# A helical minibinder against MraZ

This site on the transcriptional regulator MraZ from Eubacteriales posed a problem of mixed chemistry. Aromatic rings, leucines and methionines lay among charged side chains and stretches of loop backbone, so a binder had to cover nonpolar surface without leaving polar groups buried and unpaired.

Target sequence: MFMGTYYNSIDAKNRLIVPSKHRDQLAGKCVLTKGLDTCLYIYSMNEWDKLTEKIAELPESDPKVREYIRDHYANAVECEFDKQGRIVIPQPLIDYAKITKELVTMGAMKKIEIWSREVWETPDNEGSMQTEDYSEALAKYNF

The starting design was a 64-residue minibinder that met the site with two helices.

Starting sequence: MTNRQYYRKLAQLQAKLMALALRVKQLGDFPAEEYLIYLFARITRSMRQARIRIEREAAEGGEQ

All structures and binding effects here came from structure prediction, and none was measured at the bench. Each design was made from the best one so far, called the parent, and compared with it. Mutations were always in the binder.

## The helix 2 arginines and the region where the helices meet

R45->Q replaced a helix 2 arginine that lay against target W115 and W120 and hydrogen-bonded to the target backbone at V119, W120 and T122. Relative to the parent, predicted affinity was lowered, and the mutation was dropped. The design could not be placed reliably on MraZ, so its contacts were unknown. Glutamine is shorter, uncharged and has fewer hydrogen-bond donors, and it probably could not serve the rings and the backbone at once.

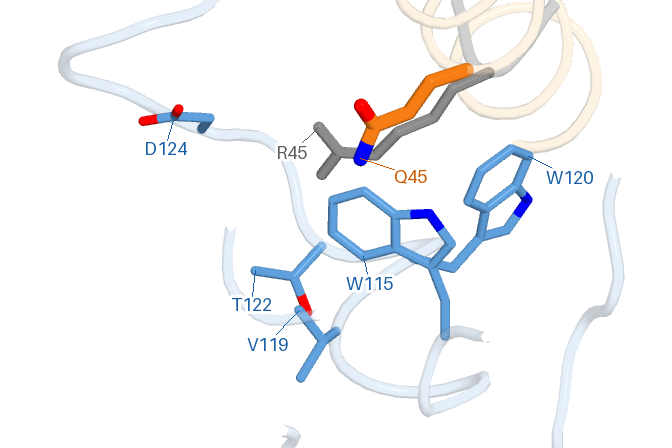
R45->Q beside target W115, V119, W120 and T122, with the old side chain gray, the new one orange and target residues blue. Only one of the repeated predictions is pictured each time, with dashes for its possible hydrogen bonds; the text counts only contacts that most of the models share.

V24->A shortened a helix 1 valine that had no consistent contact with the target. It amounted to a large upgrade to predicted binding, and this design became the parent. A24 touched target F143, while binder L10 and L13 gained target T131 and binder M18 gained target M3. Binder K16, L20 and L39 lost target F143, Y141 and Y134, respectively. Changes this widespread suggested that the smaller, helix-favoring residue let helix 1 settle differently against the target.

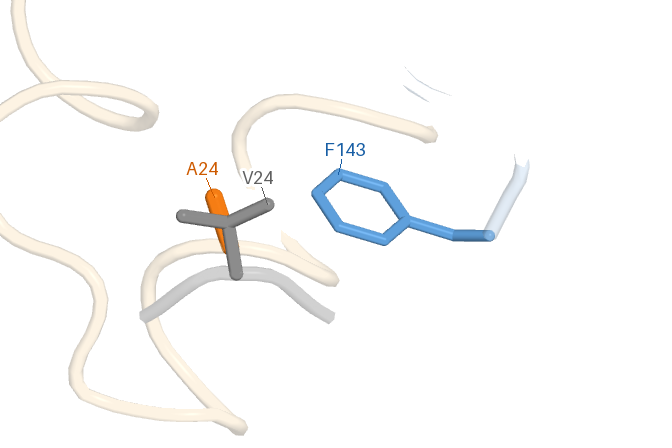
V24->A shown with target F143.

R42->N removed a helix 2 arginine that formed a salt bridge with target D37, hydrogen-bonded to the backbone of target G127 and rested on target M129 and Y134. The predicted consequence was weakened binding, so the parent stayed. N42 kept the packing and an existing backbone hydrogen bond with target Y134 but reached none of the other partners. The position appeared to need arginine's length, its charge or both.

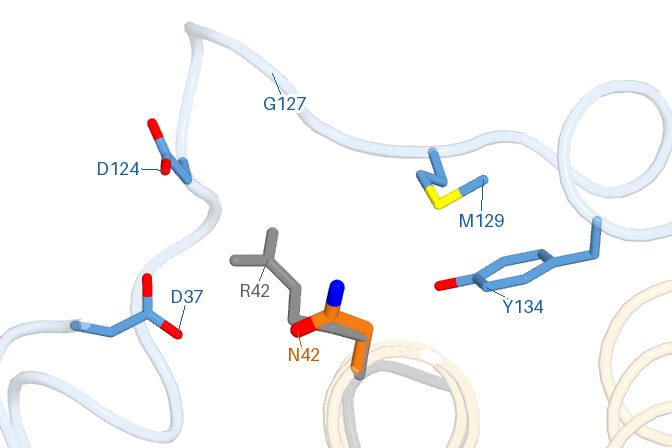
R42->N among target D37, G127, M129 and Y134.

F30->E put an acid at the start of helix 2, where phenylalanine had leaned on L51 and K54 of a target helix. Computed affinity fell far below the parent's, and F30 was retained. The model found no dependable arrangement for the complex. Although glutamate could in principle pair with a lysine, this patch more likely called for nonpolar cover over the leucine and the lysine's hydrocarbon stem.

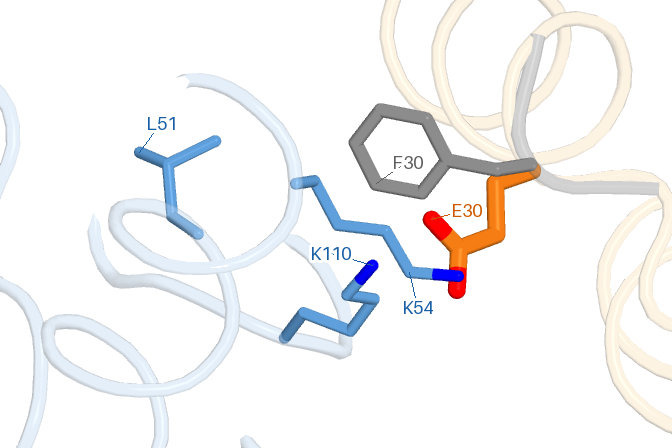
F30->E laid onto the parent's pose, with target L51, K54 and K110.

## The start of helix 1 and the target's acidic patches

Y6->N changed a helix 1 tyrosine that touched target T131 and hydrogen-bonded to the backbone of target M129. The model treated this as an upgrade to binding, and it was carried forward with V24->A. N6 hydrogen-bonded to target T131, binder L13 lost its contact with that threonine, and binder S46 gained packing against target Y134. A compact amide may have suited the small, polar threonine better than a bulky ring did.

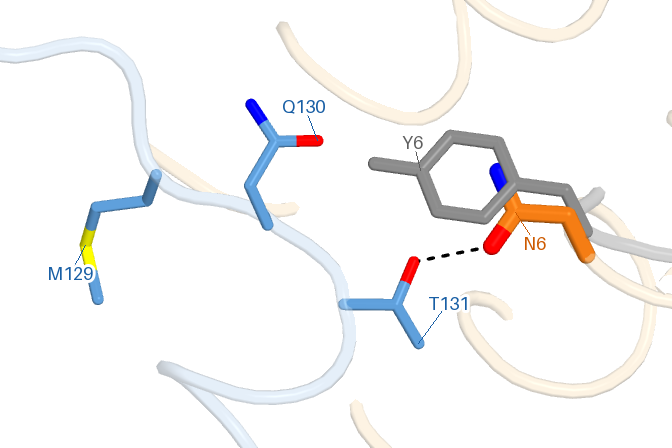
Y6->N near target M129, Q130 and T131.

Y38->F took the hydroxyl off a helix 2 tyrosine that sat against target loop residues L36 and D37 and hydrogen-bonded to the aspartate. The result was preserved binding in the prediction, and the parent was kept. F38 still touched both residues without the hydrogen bond, which implied that the hydroxyl contributed little overall.

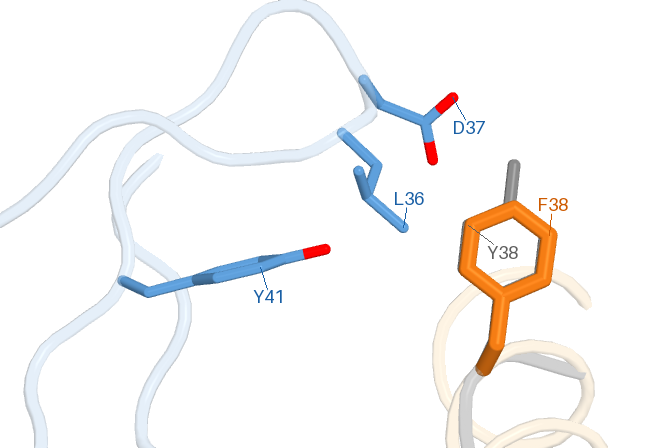
Y38->F beside target L36, D37 and Y41.

Q49->L replaced a helix 2 glutamine that hydrogen-bonded to the target backbone at W120 and T122 and touched target E121 and P123. Modelled affinity was neither raised nor lowered, and the mutation was not adopted. Leucine gave up the hydrogen bonds but stayed against target E121 and P123. Those bonds may have offered little advantage over bonds to water, or nonpolar contact may have made up for them.

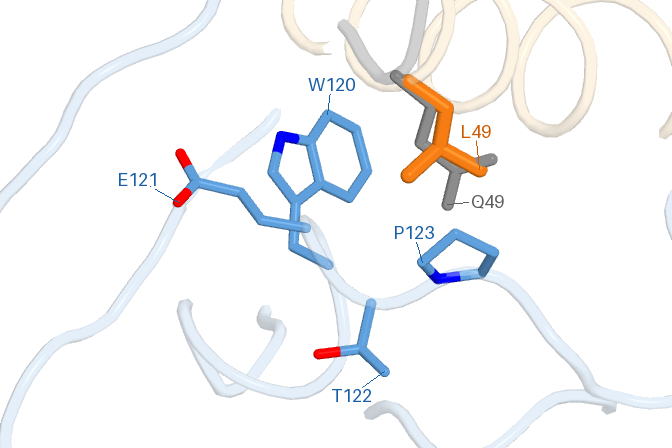
Q49->L alongside target W120, E121, T122 and P123.

L10->V shortened a helix 1 leucine that reached target T131 and Y134. This was a large downgrade to computed binding, and leucine stayed. Valine only grazed target T131 and no longer met Y134. Binder N6 lost its hydrogen bond, and binder L13 and Y38 lost packing against target L138 and D37, respectively, although binder L39 and Q49 picked up contacts. Valine branches close to the backbone and probably lacked the reach to hold this end of the helix in place.

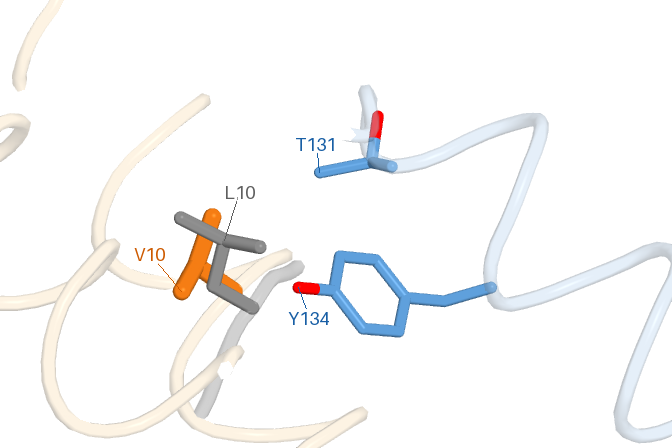
L10->V with target T131 and Y134.

Q49->R brought a positive charge to the glutamine position that bonded to the backbone of target W120 and T122. Its predicted effect was to preserve binding, leaving the parent unchanged. R49 kept the bond to target T122, and both it and binder R53 formed salt bridges with target D124. Binder R45, however, lost its own links to target T122 and D124. The arginines seemed to trade partners for no net gain, at a position that had also tolerated leucine.

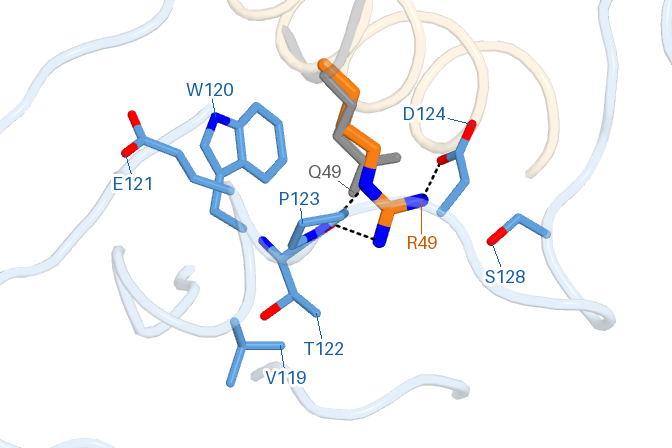
Q49->R near target W120, T122, P123 and D124.

I52->H exchanged an isoleucine late in helix 2 that rested against target E121. Expected affinity was lower than the parent's, and the design was set aside. Histidine found no lasting partner, binder R48 and Q49 lost their packing against target E121, and binder T44 lost target W120. Isoleucine probably covered the glutamate's methylene groups and steadied the neighboring contacts in a way that a polar ring could not.

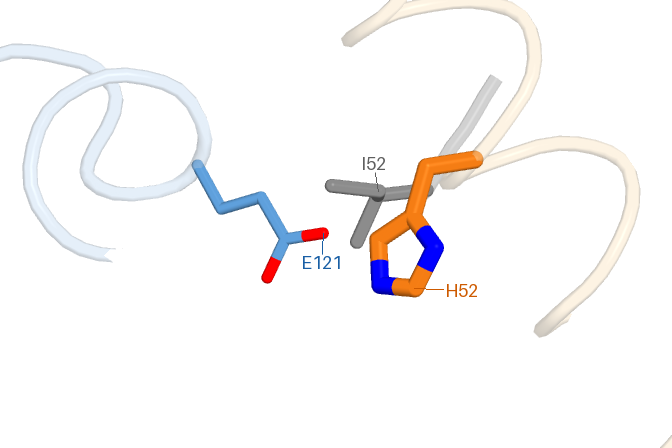
I52->H next to target E121.

## The early turns of helix 2

I37->M altered an isoleucine seated against M109 and K110 in a target loop. In the model it was a severe downgrade to binding, and it went no further. No trustworthy bound structure emerged, so contacts could not explain the loss. Since both residues are hydrophobic, the likely difference was shape, with a compact, branched side chain fitting where a longer, flexible one did not.

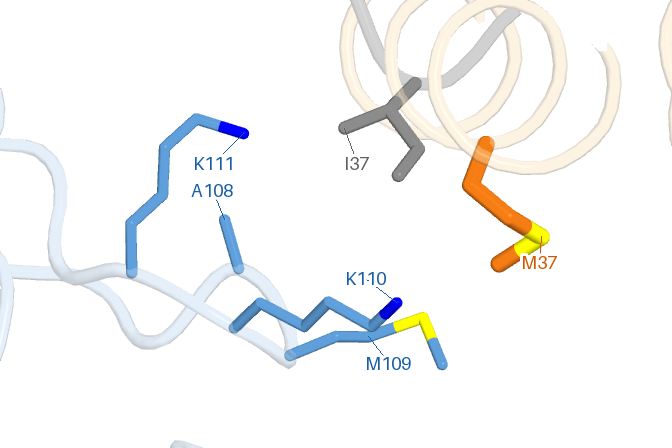
I37->M beside target A108, M109, K110 and K111.

L36->Q made a polar residue of the binder leucine that lay on target Y141. The computed consequence was greatly weakened binding, and the parent stood. Glutamine still touched target Y141, as binder L20 now did, but binder K16 and L20 lost target L138 and binder R23 lost target F143. An amide was probably costly to bury among these nonpolar groups and may have disturbed the seating of helix 1.

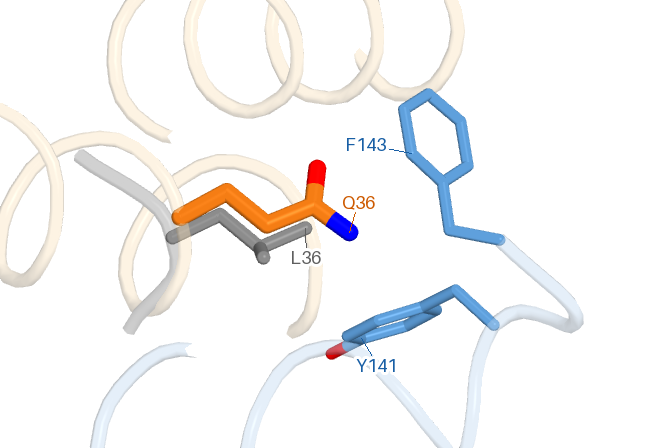
Binder L36->Q with target Y141 and F143.

Y38->N substituted a small amide for the tyrosine that covered target L36 and D37 and hydrogen-bonded to the latter. Against the parent, predicted affinity was reduced, so tyrosine remained. N38 left both partners and only brushed target K111. Elsewhere, binder L20 gained target Y141, binder L22 gained target M1, and binder Q49 lost target P123. Taken with the neutral Y38->F, this suggested that the ring's reach and packing mattered more than the ability to hydrogen-bond.

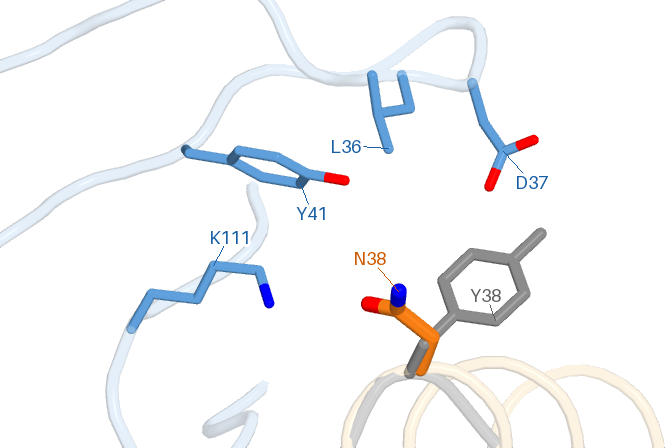
Y38->N among target L36, D37, Y41 and K111.

E34->W placed a large aromatic residue where glutamate had formed a salt bridge with target K110. It proved a major downgrade to modelled binding and was discarded. The prediction gave no reliable placement for this binder. Loss of the charge pair and crowding by the indole were both plausible causes, and this mutation could not separate them.

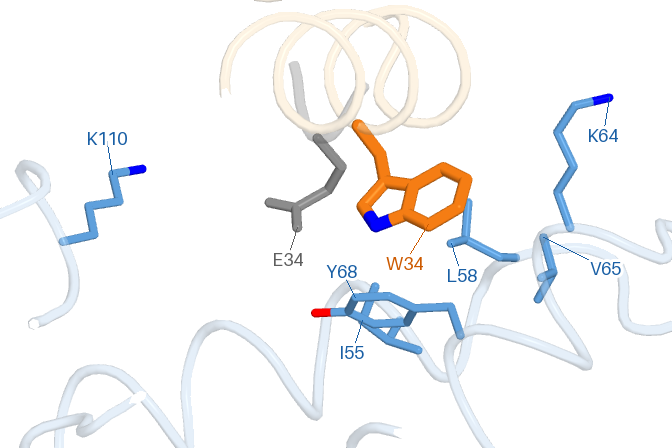
E34->W with target K110, I55, L58, V65 and Y68.

F40->Y added a hydroxyl to a phenylalanine that lay over target A108 and M109. Binding was predicted to be preserved, and the parent kept F40. Tyrosine touched the same residues, so the ring presumably did the work while the hydroxyl was accommodated without benefit.

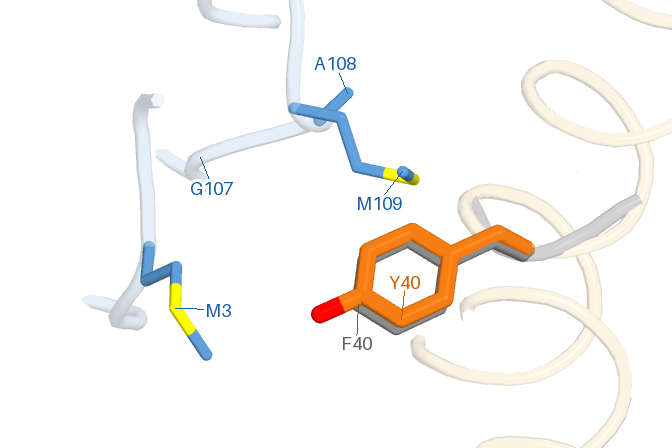
F40->Y near target M3, G107, A108 and M109.

## Helix 1 against target L138

L17->A trimmed a leucine in the middle of helix 1 that contacted target L138. Predicted affinity was raised relative to the parent, and this design took its place. Alanine still touched target L138, while binder L13, L20 and L39 gained target S135, Y141 and L138, respectively. Binder I43 lost a backbone hydrogen bond with target Y134, and binder Q49 lost target P123. Less bulk here may have allowed the surrounding leucines to close in on the target.

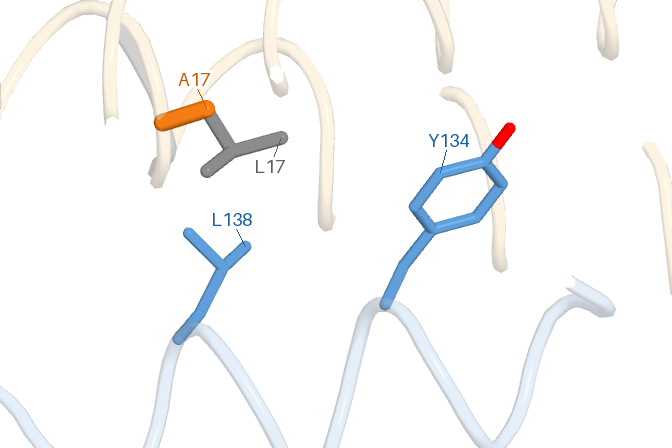
L17->A beside target Y134 and L138.

K16->I replaced the neighboring binder lysine, which also lay against target L138. It was a neutral mutation for predicted binding and was not carried forward. Isoleucine made only faint contact with target L138, and binder R42 lost its packing against target D37. The lysine's charge appeared dispensable, but a shorter nonpolar side chain offered no advantage.

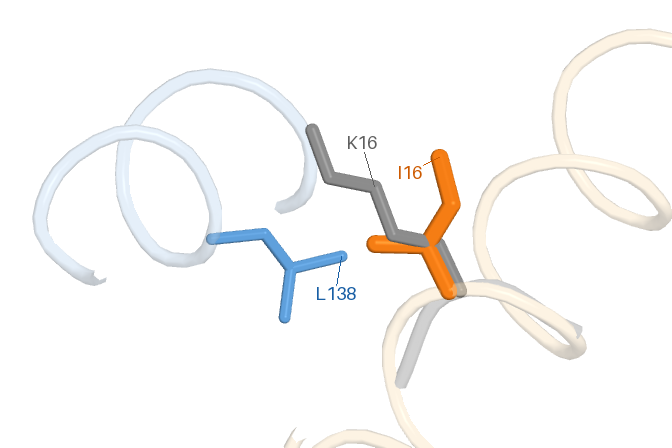
K16->I shown with target L138.

## The assembled interface

The best design overall was Y6->N + L17->A + V24->A. It was predicted to bind far better than the starting design, and its interface was modelled with confidence.

Final sequence: MTNRQNYRKLAQLQAKAMALALRAKQLGDFPAEEYLIYLFARITRSMRQARIRIEREAAEGGEQ

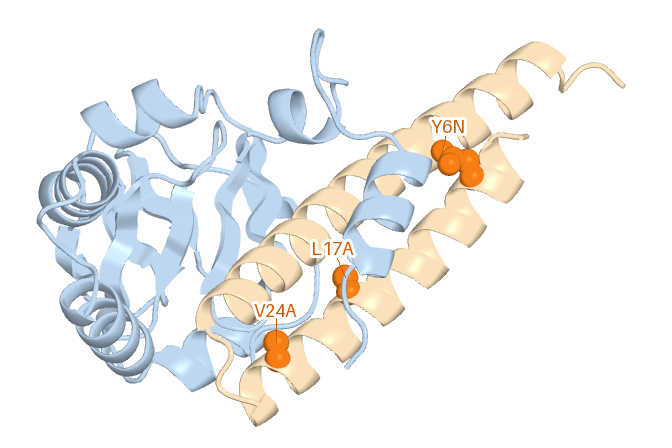
The whole final complex, with the target pale blue, the binder pale orange and the side chains of Y6->N + L17->A + V24->A as orange spheres.

## What the MraZ surface asked of a binder

The predictions favored well-fitted nonpolar side chains along helix 2: F30 by target K54, L36 on target Y141, I37 on target M109 and K110, and I52 against target E121. Phenylalanine and tyrosine served about equally at binder position 38, over target L36 and D37, and at position 40, over target A108 and M109. The favored charged residues were binder E34 for target K110, binder R42 for target D37 and E113, and binder R45 for the target's tryptophans and nearby backbone.

On helix 1, the predictions favored leucine's reach at position 10, a small hydrogen-bonding residue at position 6, and alanine at positions 17 and 24, opposite target L138 and F143. Binder positions 16 and 49 tolerated the alternatives tried. The changes to avoid, by the same predictions, were shortening R42 or R45 to an amide, putting polar residues at binder positions 30, 36 or 52, removing the ring at 38, and replacing E34 with a bulky aromatic. Even the conservative-looking L10->V and I37->M carried large predicted costs, so shape appeared to matter there as well as hydrophobicity.